The target is a bacterial cupin domain-containing protein.

Target sequence: MIHFFKEALEKLDGDRIYRLTAELKERIGMREQNDLLEIMEYTKEGYSPVIDFGTWRVAILNYCEELEPRNIHKFQKHEETDEIFVLLKGECILYVAEGTDTVGTIYSQSMEKNKLYNVKKSTWHSHTLSRDTMVLIVENRDTDLSNSPEIELTEEQRRFLAAAVVQRTKNDY

Starting nanobody, numbered sequentially along the chain: DVQLQESGGGLVQAGGSLRLSCAASGSISLLPDAGWWRQAPGKEREFVARIDWKGRTKLADSVKGRFTISIDSAENTLALQMNRLKPEDTAVYYCFAERFGSYWGQGTQVTVSS

Structure prediction before any mutation:
């Protein structure tokens, strides 16, 4: 009883000291933790950058309907950056292709956790995601449409993307 | 899908001003990138301006100091304020948004007469 009462009194004194310390920190311009440690998340569907610094940025890619295999109709390439993909949860297939002004041979790669997948600069690519998927992306901060050309896929190429998803599902079970 | 619709184009004399607007079906402030491109007759589409997810802007060198890009979150619109217009600014102006590639509006004609 008395021991706990003393601890309560000491806590009250500590709260008063803490408040006075906070006022002193403000007067001398000390930074708060939010100024020192940036904590970001993105839980909505689709792609969003979440942190950048200097020349790099980190983004989160979550599922959205546009990433269903049947809805992928184009590839993109980034002429001024590599693009690193890291699977955080769910399932993701990366597609990369040969070619400069056309889409040549397409390769599919099912991602695994704990691996880094670096899509090289100027490589035609896309991806499909399962509904529960979250992917971390690292790329140059100045990546945008002005340095990222797009190309429409043929019907045969779109069927290849869709078939690769079905084949992966069969192999897992 | 993101649906985009431009408005505010028209005919203006050199030195004049126009304000383009782009309405979006989703929240435009949540898009990673949004902006404006333009295409003059017989030319390739060229970059004009963009605004990113932190509200940072980038403008083409040819329009710096004359054009301003902004988002009106209350109206959910992307705007391009164009001042001191020149005949070479004559083009179809397209609103775009980046989400797994690009989404484009239908375009609005801007004609600057000398």
């Amino acid at each position: 009883m008395i021991h706990f009462f003393k601890e309560a009194l000491e806590k009250l004194d500590g709260d008063r000291i803490y408040r006075l310390t906070a006022e002193l920190k403000e007067r001398i311009g000390m930074r708060e933790q939010n100024d020192l440690l940036e904590i970001m998340e993105y839980t909505k569907e689709g792609y969003s950058p979440v942190i950048d610094f200097g020349t790099w940025r980190v983004a989160i890619l979550n599922y959205c309907e546009e990433l269903e295999p049947r809805n992928i109709h184009k590839f993109q390439k980034h002429e001024e950056t590599d693009e690193i993909f890291v699977l955080l949860k769910g399932e993701c297939i990366l597609y990369v292709a040969e070619g400069t002004d056309t889409v040549g041979t397409i390769y599919s790669q099912s991602m695994e956790k704990n691996k880094l997948y670096n899509v090289k600069k100027s490589t035609w690519h896309s991806h499909t995601l399962s509904r529960d998927t979250m992917v971390l992306i690292v790329e140059n901060r100045d990546t945008d449409l002005s340095n990222s050309p797009e190309i429409e896929l043929t019907e045969e190429q779109r069927r290849f993307l869709a078939a690769a998803v079905v084949q992966r599902t069969k192999n897992d079970y | 899908d993101v649906q985009l619709q431009e408005s505010g184009g028209g005919l203006v004399q050199a030195g004049g001003s126009l304000r383009l607007s782009c309405a979006a079906s989703g929240s435009i402030s949540l898009l990673p990138d949004a902006g404006w491109w333009r295409q003059a007759p017989g030319k390739e589409r060229e970059f004009v301006a963009r605004i990113d997810w932190k509200g940072r802007t980038k403008l083409a060198d040819s329009v710096k100091g004359r054009f301003t890009i902004s988002i009106d979150s209350a109206e959910n619109t992307l705007a391009l304020q164009m001042n001191r217009l020149k005949p070479e600014d004559t083009a179809v102006y397209y609103c775009f948004a980046e989400r797994f590639g690009s989404y484009w509006g239908q375009g609005t004609q801007v004609t600057v007469s000398s």

All structures and binding changes described here are computational predictions rather than measurements.

## Round 1

Three CDR3 substitutions are made together: phenylalanine 96 to tryptophan, arginine 99 to asparagine and glycine 101 to serine. On the target, the original residues respectively rest against Leu145, form a salt bridge with Glu45 and graze Glu150. Relative to the running best, here the starting design, the predicted outcome is a wash, and none is kept.

Binder Trp96 still meets target Leu145, while Asn99 and Ser101 only brush target Tyr47 and Glu66, respectively. Binder Lys58 gains a hydrogen bond to target Ser146, but binder Ser102 loses several contacts, so gains and losses may cancel.

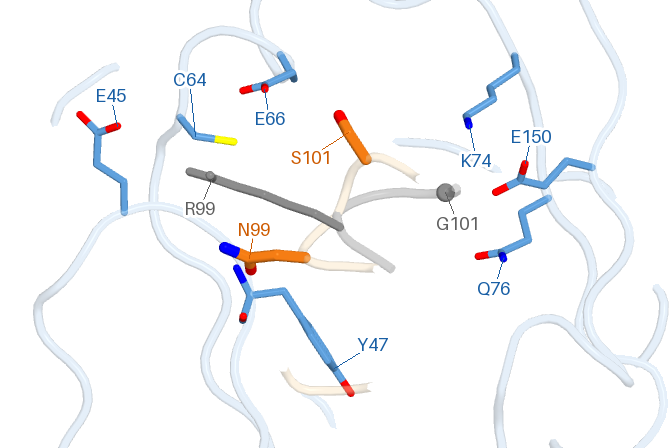
Arginine 99 to asparagine and glycine 101 to serine, with old side chains gray, new ones orange and target residues, including Glu45, Tyr47, Glu66 and Glu150, blue. Here and below, any dashes link polar atoms that lie close in one sampled model; the description keeps to bonds found in a majority of the models.

## Round 2

The substitution is lysine 58 to serine, at a CDR2 position with no persistent target contact. With it in place, the binder is predicted to match the running best, which stands. Serine makes no lasting contact either, suggesting that this side chain contributes little.

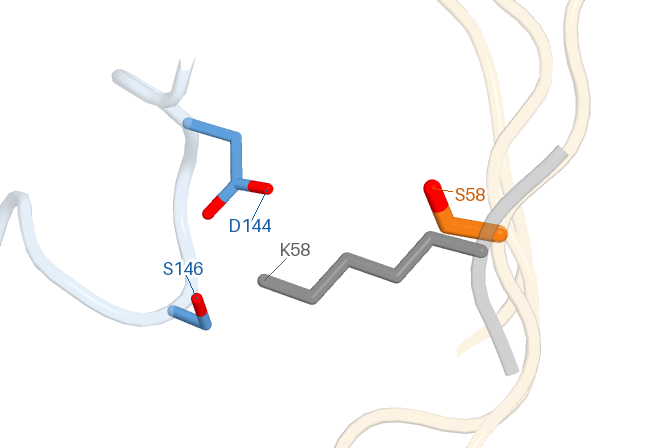
Lysine 58 to serine, with target Asp144 and Ser146.

## Round 3

Tryptophan 53 to leucine replaces a CDR2 ring that lies across target Pro49, Val50, Ile51 and Asp52. Modelling suggests poorer binding, and tryptophan stays. The variant cannot be placed reliably on the target. Leucine is hydrophobic but probably too small to cover this strand as the flat indole does.

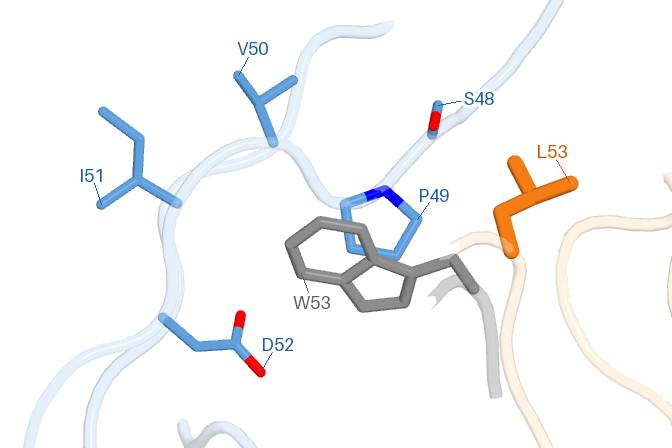
Tryptophan 53 to leucine, with target residues Ser48 through Asp52.

## Round 4

Serine 102 to tyrosine alters a CDR3 residue that touches target Leu145 and hydrogen-bonds to target Lys74 and Glu150. It is expected to leave binding as is and is not kept.

The tyrosine lies against target Asp144 and Leu145, hydrogen-bonds to the latter's backbone and retains a main-chain bond to Glu150. Binder Arg50 and Phe96 lose packing against the same loop, so the ring may simply replace existing contacts.

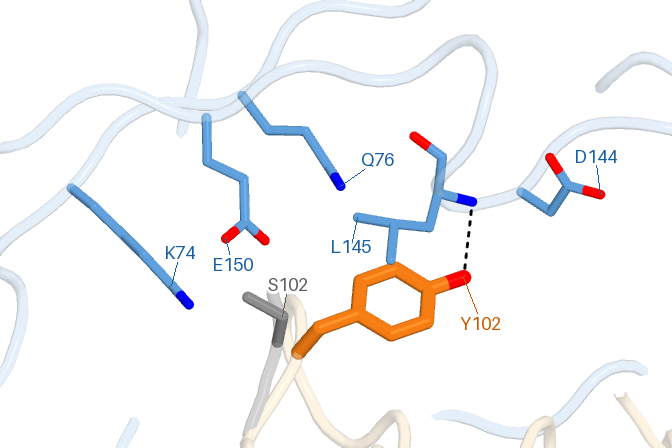
Serine 102 to tyrosine, with target Lys74, Asp144, Leu145 and Glu150.

## Round 5

The next variant carries tyrosine 103 to aspartate, at a CDR3 position that only skims target Glu66. Its computed binding is on par with that of the running best, which is retained. The aspartate has no lasting target contact, and the lost touch was probably too light to matter.

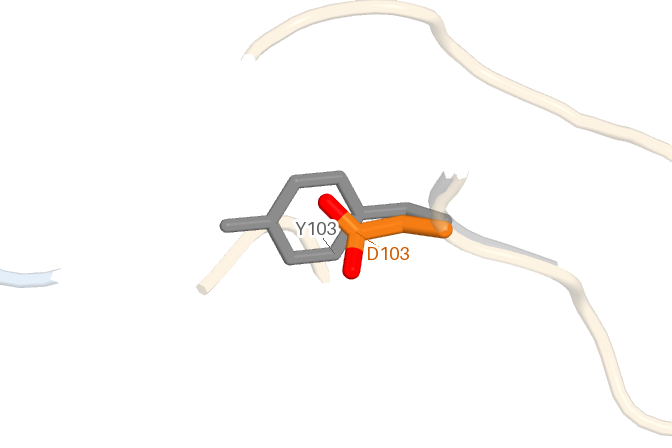
Tyrosine 103 to aspartate, with the old binder overlaid on the new pose and no target residue near enough to draw.

## Round 6

Tyrosine 103 to phenylalanine removes just the hydroxyl from the residue skimming target Glu66. The predicted outcome is no change from the running best, and tyrosine remains. Phenylalanine does not engage the target, again suggesting a peripheral position.

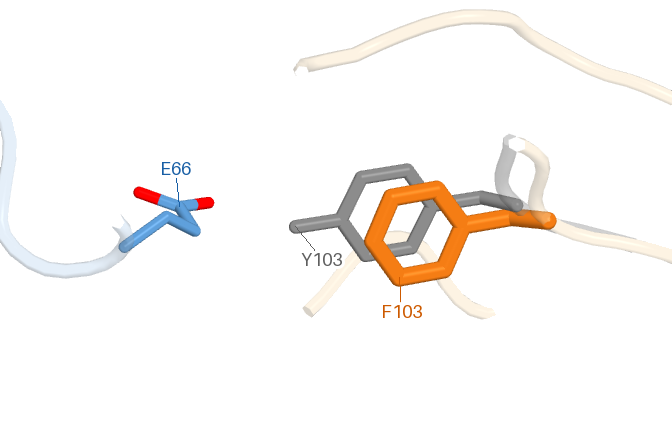
Tyrosine 103 to phenylalanine, with target Glu66.

## Round 7

This round combines leucine 30 to isoleucine and proline 32 to threonine in CDR1 with arginine 99 to alanine in CDR3. The leucine contacts target Lys44, the proline contacts target Tyr47 and Pro49, and the arginine pairs with target Glu45. The variant is predicted to underperform the running best and is discarded.

No dependable pose emerges. Disturbing several contacts along one stretch of the target may be too much, but no single substitution can be blamed.

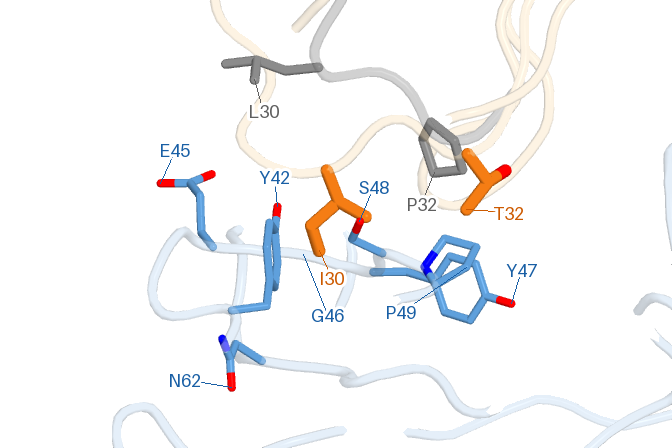
Leucine 30 to isoleucine and proline 32 to threonine, overlaid on the earlier design's pose, with target Glu45, Tyr47 and Pro49.

## Round 8

Glycine 101 to tryptophan adds a large side chain where CDR3 merely grazes target Glu150. Modelling suggests better binding, and the variant becomes the running best.

The indole settles against target Leu67, Lys74, Phe75 and Glu150, while binder Phe100 trades target Gly46 and Tyr47 for His127. Tryptophan likely fills space that glycine leaves empty, burying nonpolar surface that the small serine of round 1 could not reach.

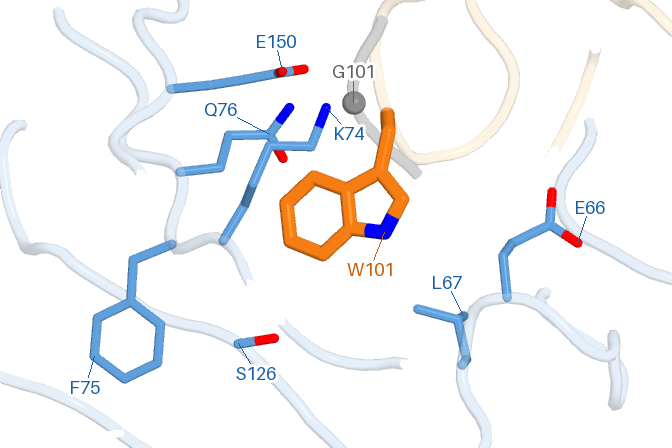
Glycine 101 to tryptophan, with target Leu67, Lys74, Phe75 and Glu150.

## Round 9

Tyrosine 103 to arginine replaces a residue that now hydrogen-bonds to target Glu66. The substitution is expected to leave binding unchanged and is not carried forward.

The arginine forms a salt bridge with that glutamate, and binder Lys58 gains another with target Asp144, while binder Leu30 leaves target Lys44. Exposed ion pairs often barely repay the cost of shedding water, which may explain this position's indifference to charge.

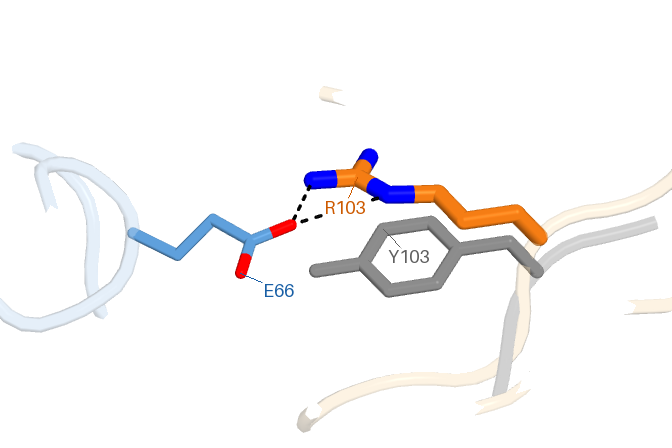
Tyrosine 103 to arginine, with target Glu66.

## Round 10

Assessed next is phenylalanine 100 to histidine, where the CDR3 ring rests on target Leu67 and His127. Predicted binding is level with that of the running best, which stands. Histidine keeps both contacts, so the site appears to tolerate a smaller, more polar ring.

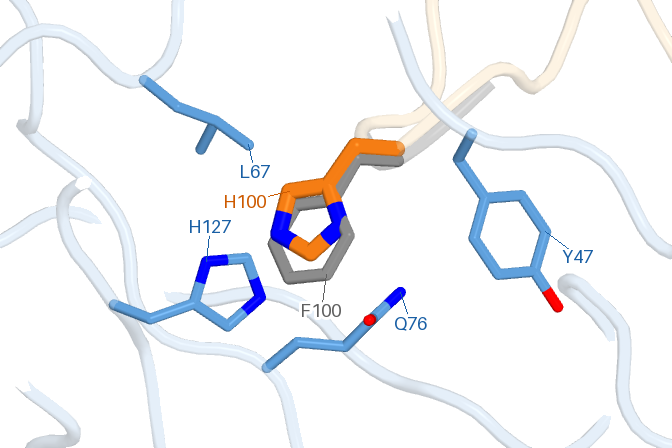
Phenylalanine 100 to histidine, with target Leu67 and His127.

## Round 11

Proline 32 to tyrosine changes the CDR1 residue lying against target Tyr47, Ser48 and Pro49. The computed outcome against the running best is a wash, and proline is retained.

The tyrosine contacts target Tyr47 and Pro49 but not Ser48. Binder Arg99 gains packing with target Glu45 as binder Ser102 loses it with target Leu145, plausibly an even exchange.

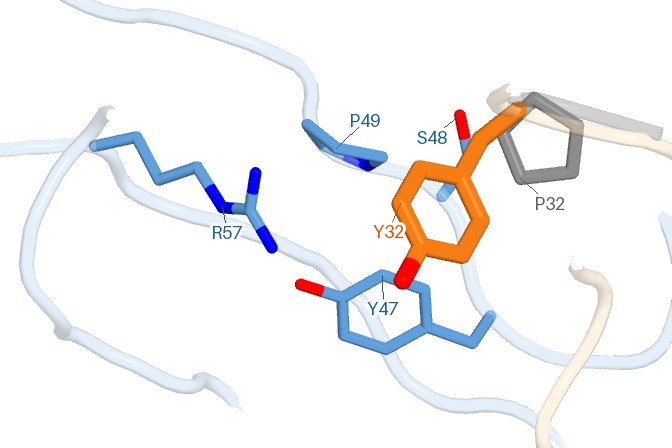
Proline 32 to tyrosine, with target Tyr47, Ser48 and Pro49.

## Round 12

Tryptophan 53 to asparagine substitutes a small amide for the ring covering target Pro49 and Asp52. The binder is predicted to fall far short of the running best, and the substitution is dropped.

As with leucine, no reliable pose is found. Asparagine gives up hydrophobicity as well as size, which may explain the larger loss and suggests that the indole anchors the binder.

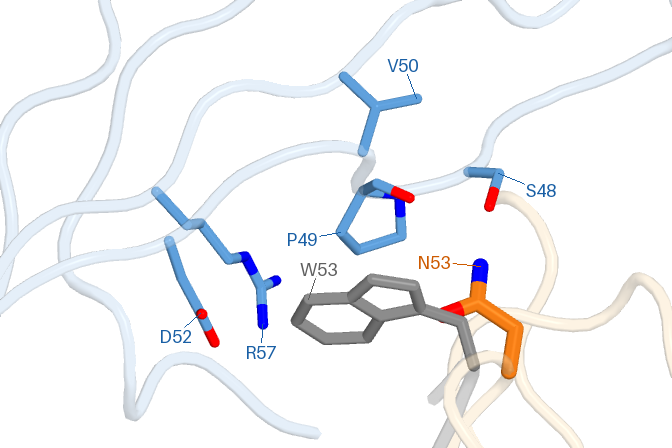
Tryptophan 53 to asparagine, overlaid on the earlier design's pose, with target Pro49, Val50 and Asp52.

## Round 13

Phenylalanine 100 to valine removes the ring that meets target Leu67 and His127. Modelling points to improved binding, and this variant becomes the running best.

Valine touches only target Leu67, so added contact does not explain the gain. A compact, branched side chain may fit beside binder Trp101 more easily than either phenylalanine or histidine.

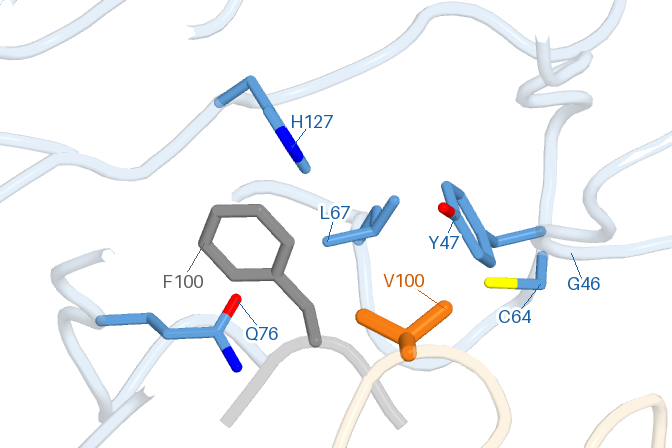
Phenylalanine 100 to valine, with target Leu67 and His127.

## Round 14

Proline 32 to tyrosine is tried again, now alongside binder Val100, with the proline touching target Ser48 and Pro49. It is expected to improve binding and is carried forward.

The tyrosine spans target Tyr47, Ser48 and Pro49. Binder Leu30 also reaches target Glu45, and binder Glu98 hydrogen-bonds to the backbone of target Leu145. Since only position 100 differs from round 11, the ring's benefit appears to depend on the smaller residue there.

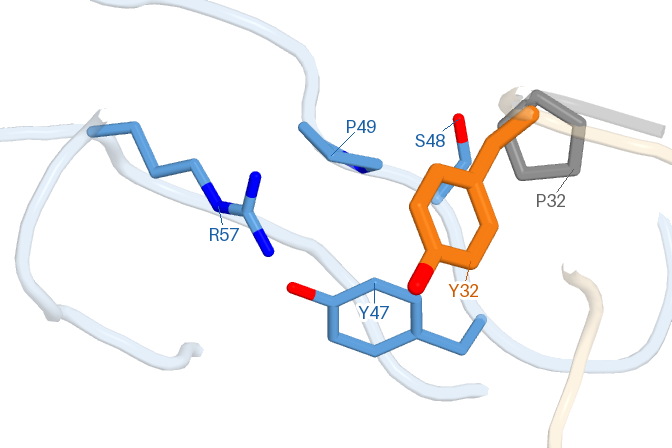
Proline 32 to tyrosine, with target Tyr47, Ser48, Pro49 and Arg57.

## Round 15

This variant carries leucine 30 to arginine, at a CDR1 position nestled against target Lys44 and Glu45. Its predicted binding is weaker than that of the running best, so leucine stays.

The arginine only brushes target Tyr42 and Lys44. Binder Arg50 gains a salt bridge with target Asp144, but binder Lys54 loses one with target Glu38, and binder Trp53 loses its hydrogen bond to the backbone of target Pro49. Leucine probably suits the aliphatic stems of the target side chains better than a positive charge beside Lys44 does.

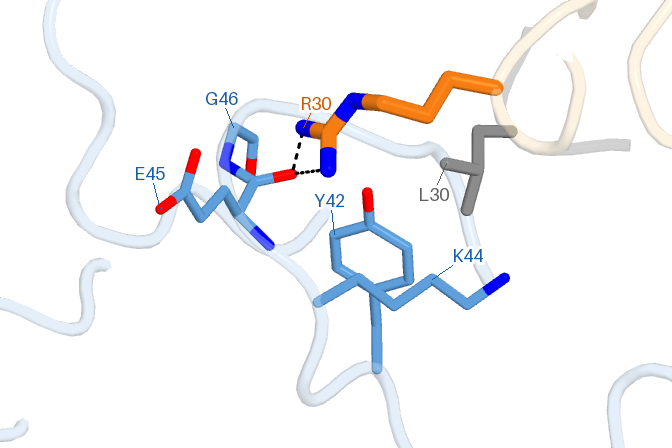
Leucine 30 to arginine, with the old binder overlaid on the new pose, near target Tyr42, Lys44 and Glu45.

## Round 16

Isoleucine 28 to leucine and aspartate 33 to asparagine in CDR1 accompany lysine 58 to serine in CDR2. None of the original residues contacts the target consistently. The predicted outcome relative to the running best is a gain, and all three are kept.

Binder Asn33 lightly touches target Asp144, while the other two remain unengaged. Binder Ser29 gains a hydrogen bond to target Lys44, and binder Arg50 pairs with target Asp144, although binder Glu98 also approaches that like charge. Removing an acid near Asp144 may ease repulsion, but the credit cannot be assigned to one substitution.

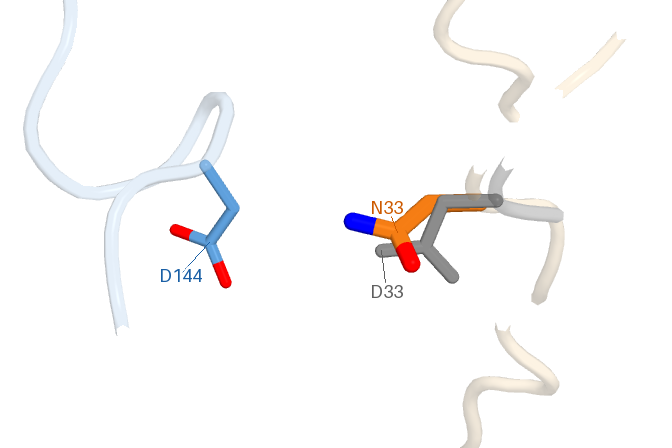
Aspartate 33 to asparagine, with target Asp144.

## Final design and target preferences

The round 16 design is the best overall and is predicted to bind far better than the start, with a confidently modelled interface. It carries Leu28, Tyr32, Asn33, Ser58, Val100 and Trp101.

Final sequence: DVQLQESGGGLVQAGGSLRLSCAASGSLSLLYNAGWWRQAPGKEREFVARIDWKGRTSLADSVKGRFTISIDSAENTLALQMNRLKPEDTAVYYCFAERVWSYWGQGTQVTVSS

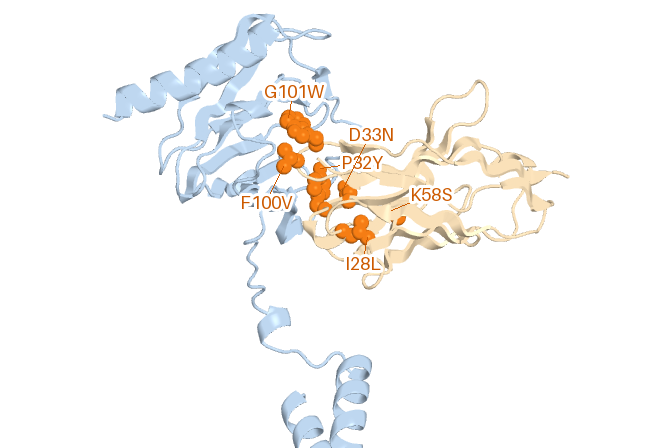
The final complex, with the target pale blue, the binder pale orange and side chains that differ from the start as orange spheres.

The predictions favor large aromatics at binder position 53, over target Pro49 and Asp52, and at 101, against target Lys74 and Glu150. They prefer a compact valine at 100, on target Leu67, and with it a tyrosine at 32, on target Tyr47 and Pro49. Leucine suits binder position 30, beside target Lys44 and Glu45.

In the final model, binder Trp37, Phe96, Ser102 and Trp104 surround target Leu145. Basic binder residues meet the target's acids: Arg50 with Asp144, Lys54 with Glu38 and Asp52, Arg56 with Asp52, and Arg99 with Glu45 and Glu66. Most of these contacts are not tested individually.

Binder positions 58 and 103 appear tolerant, and a new salt bridge at 103 brings no predicted gain. The predictions argue against shrinking binder Trp53, especially to a polar residue, against arginine at 30, and against combining isoleucine at 30, threonine at 32 and alanine at 99.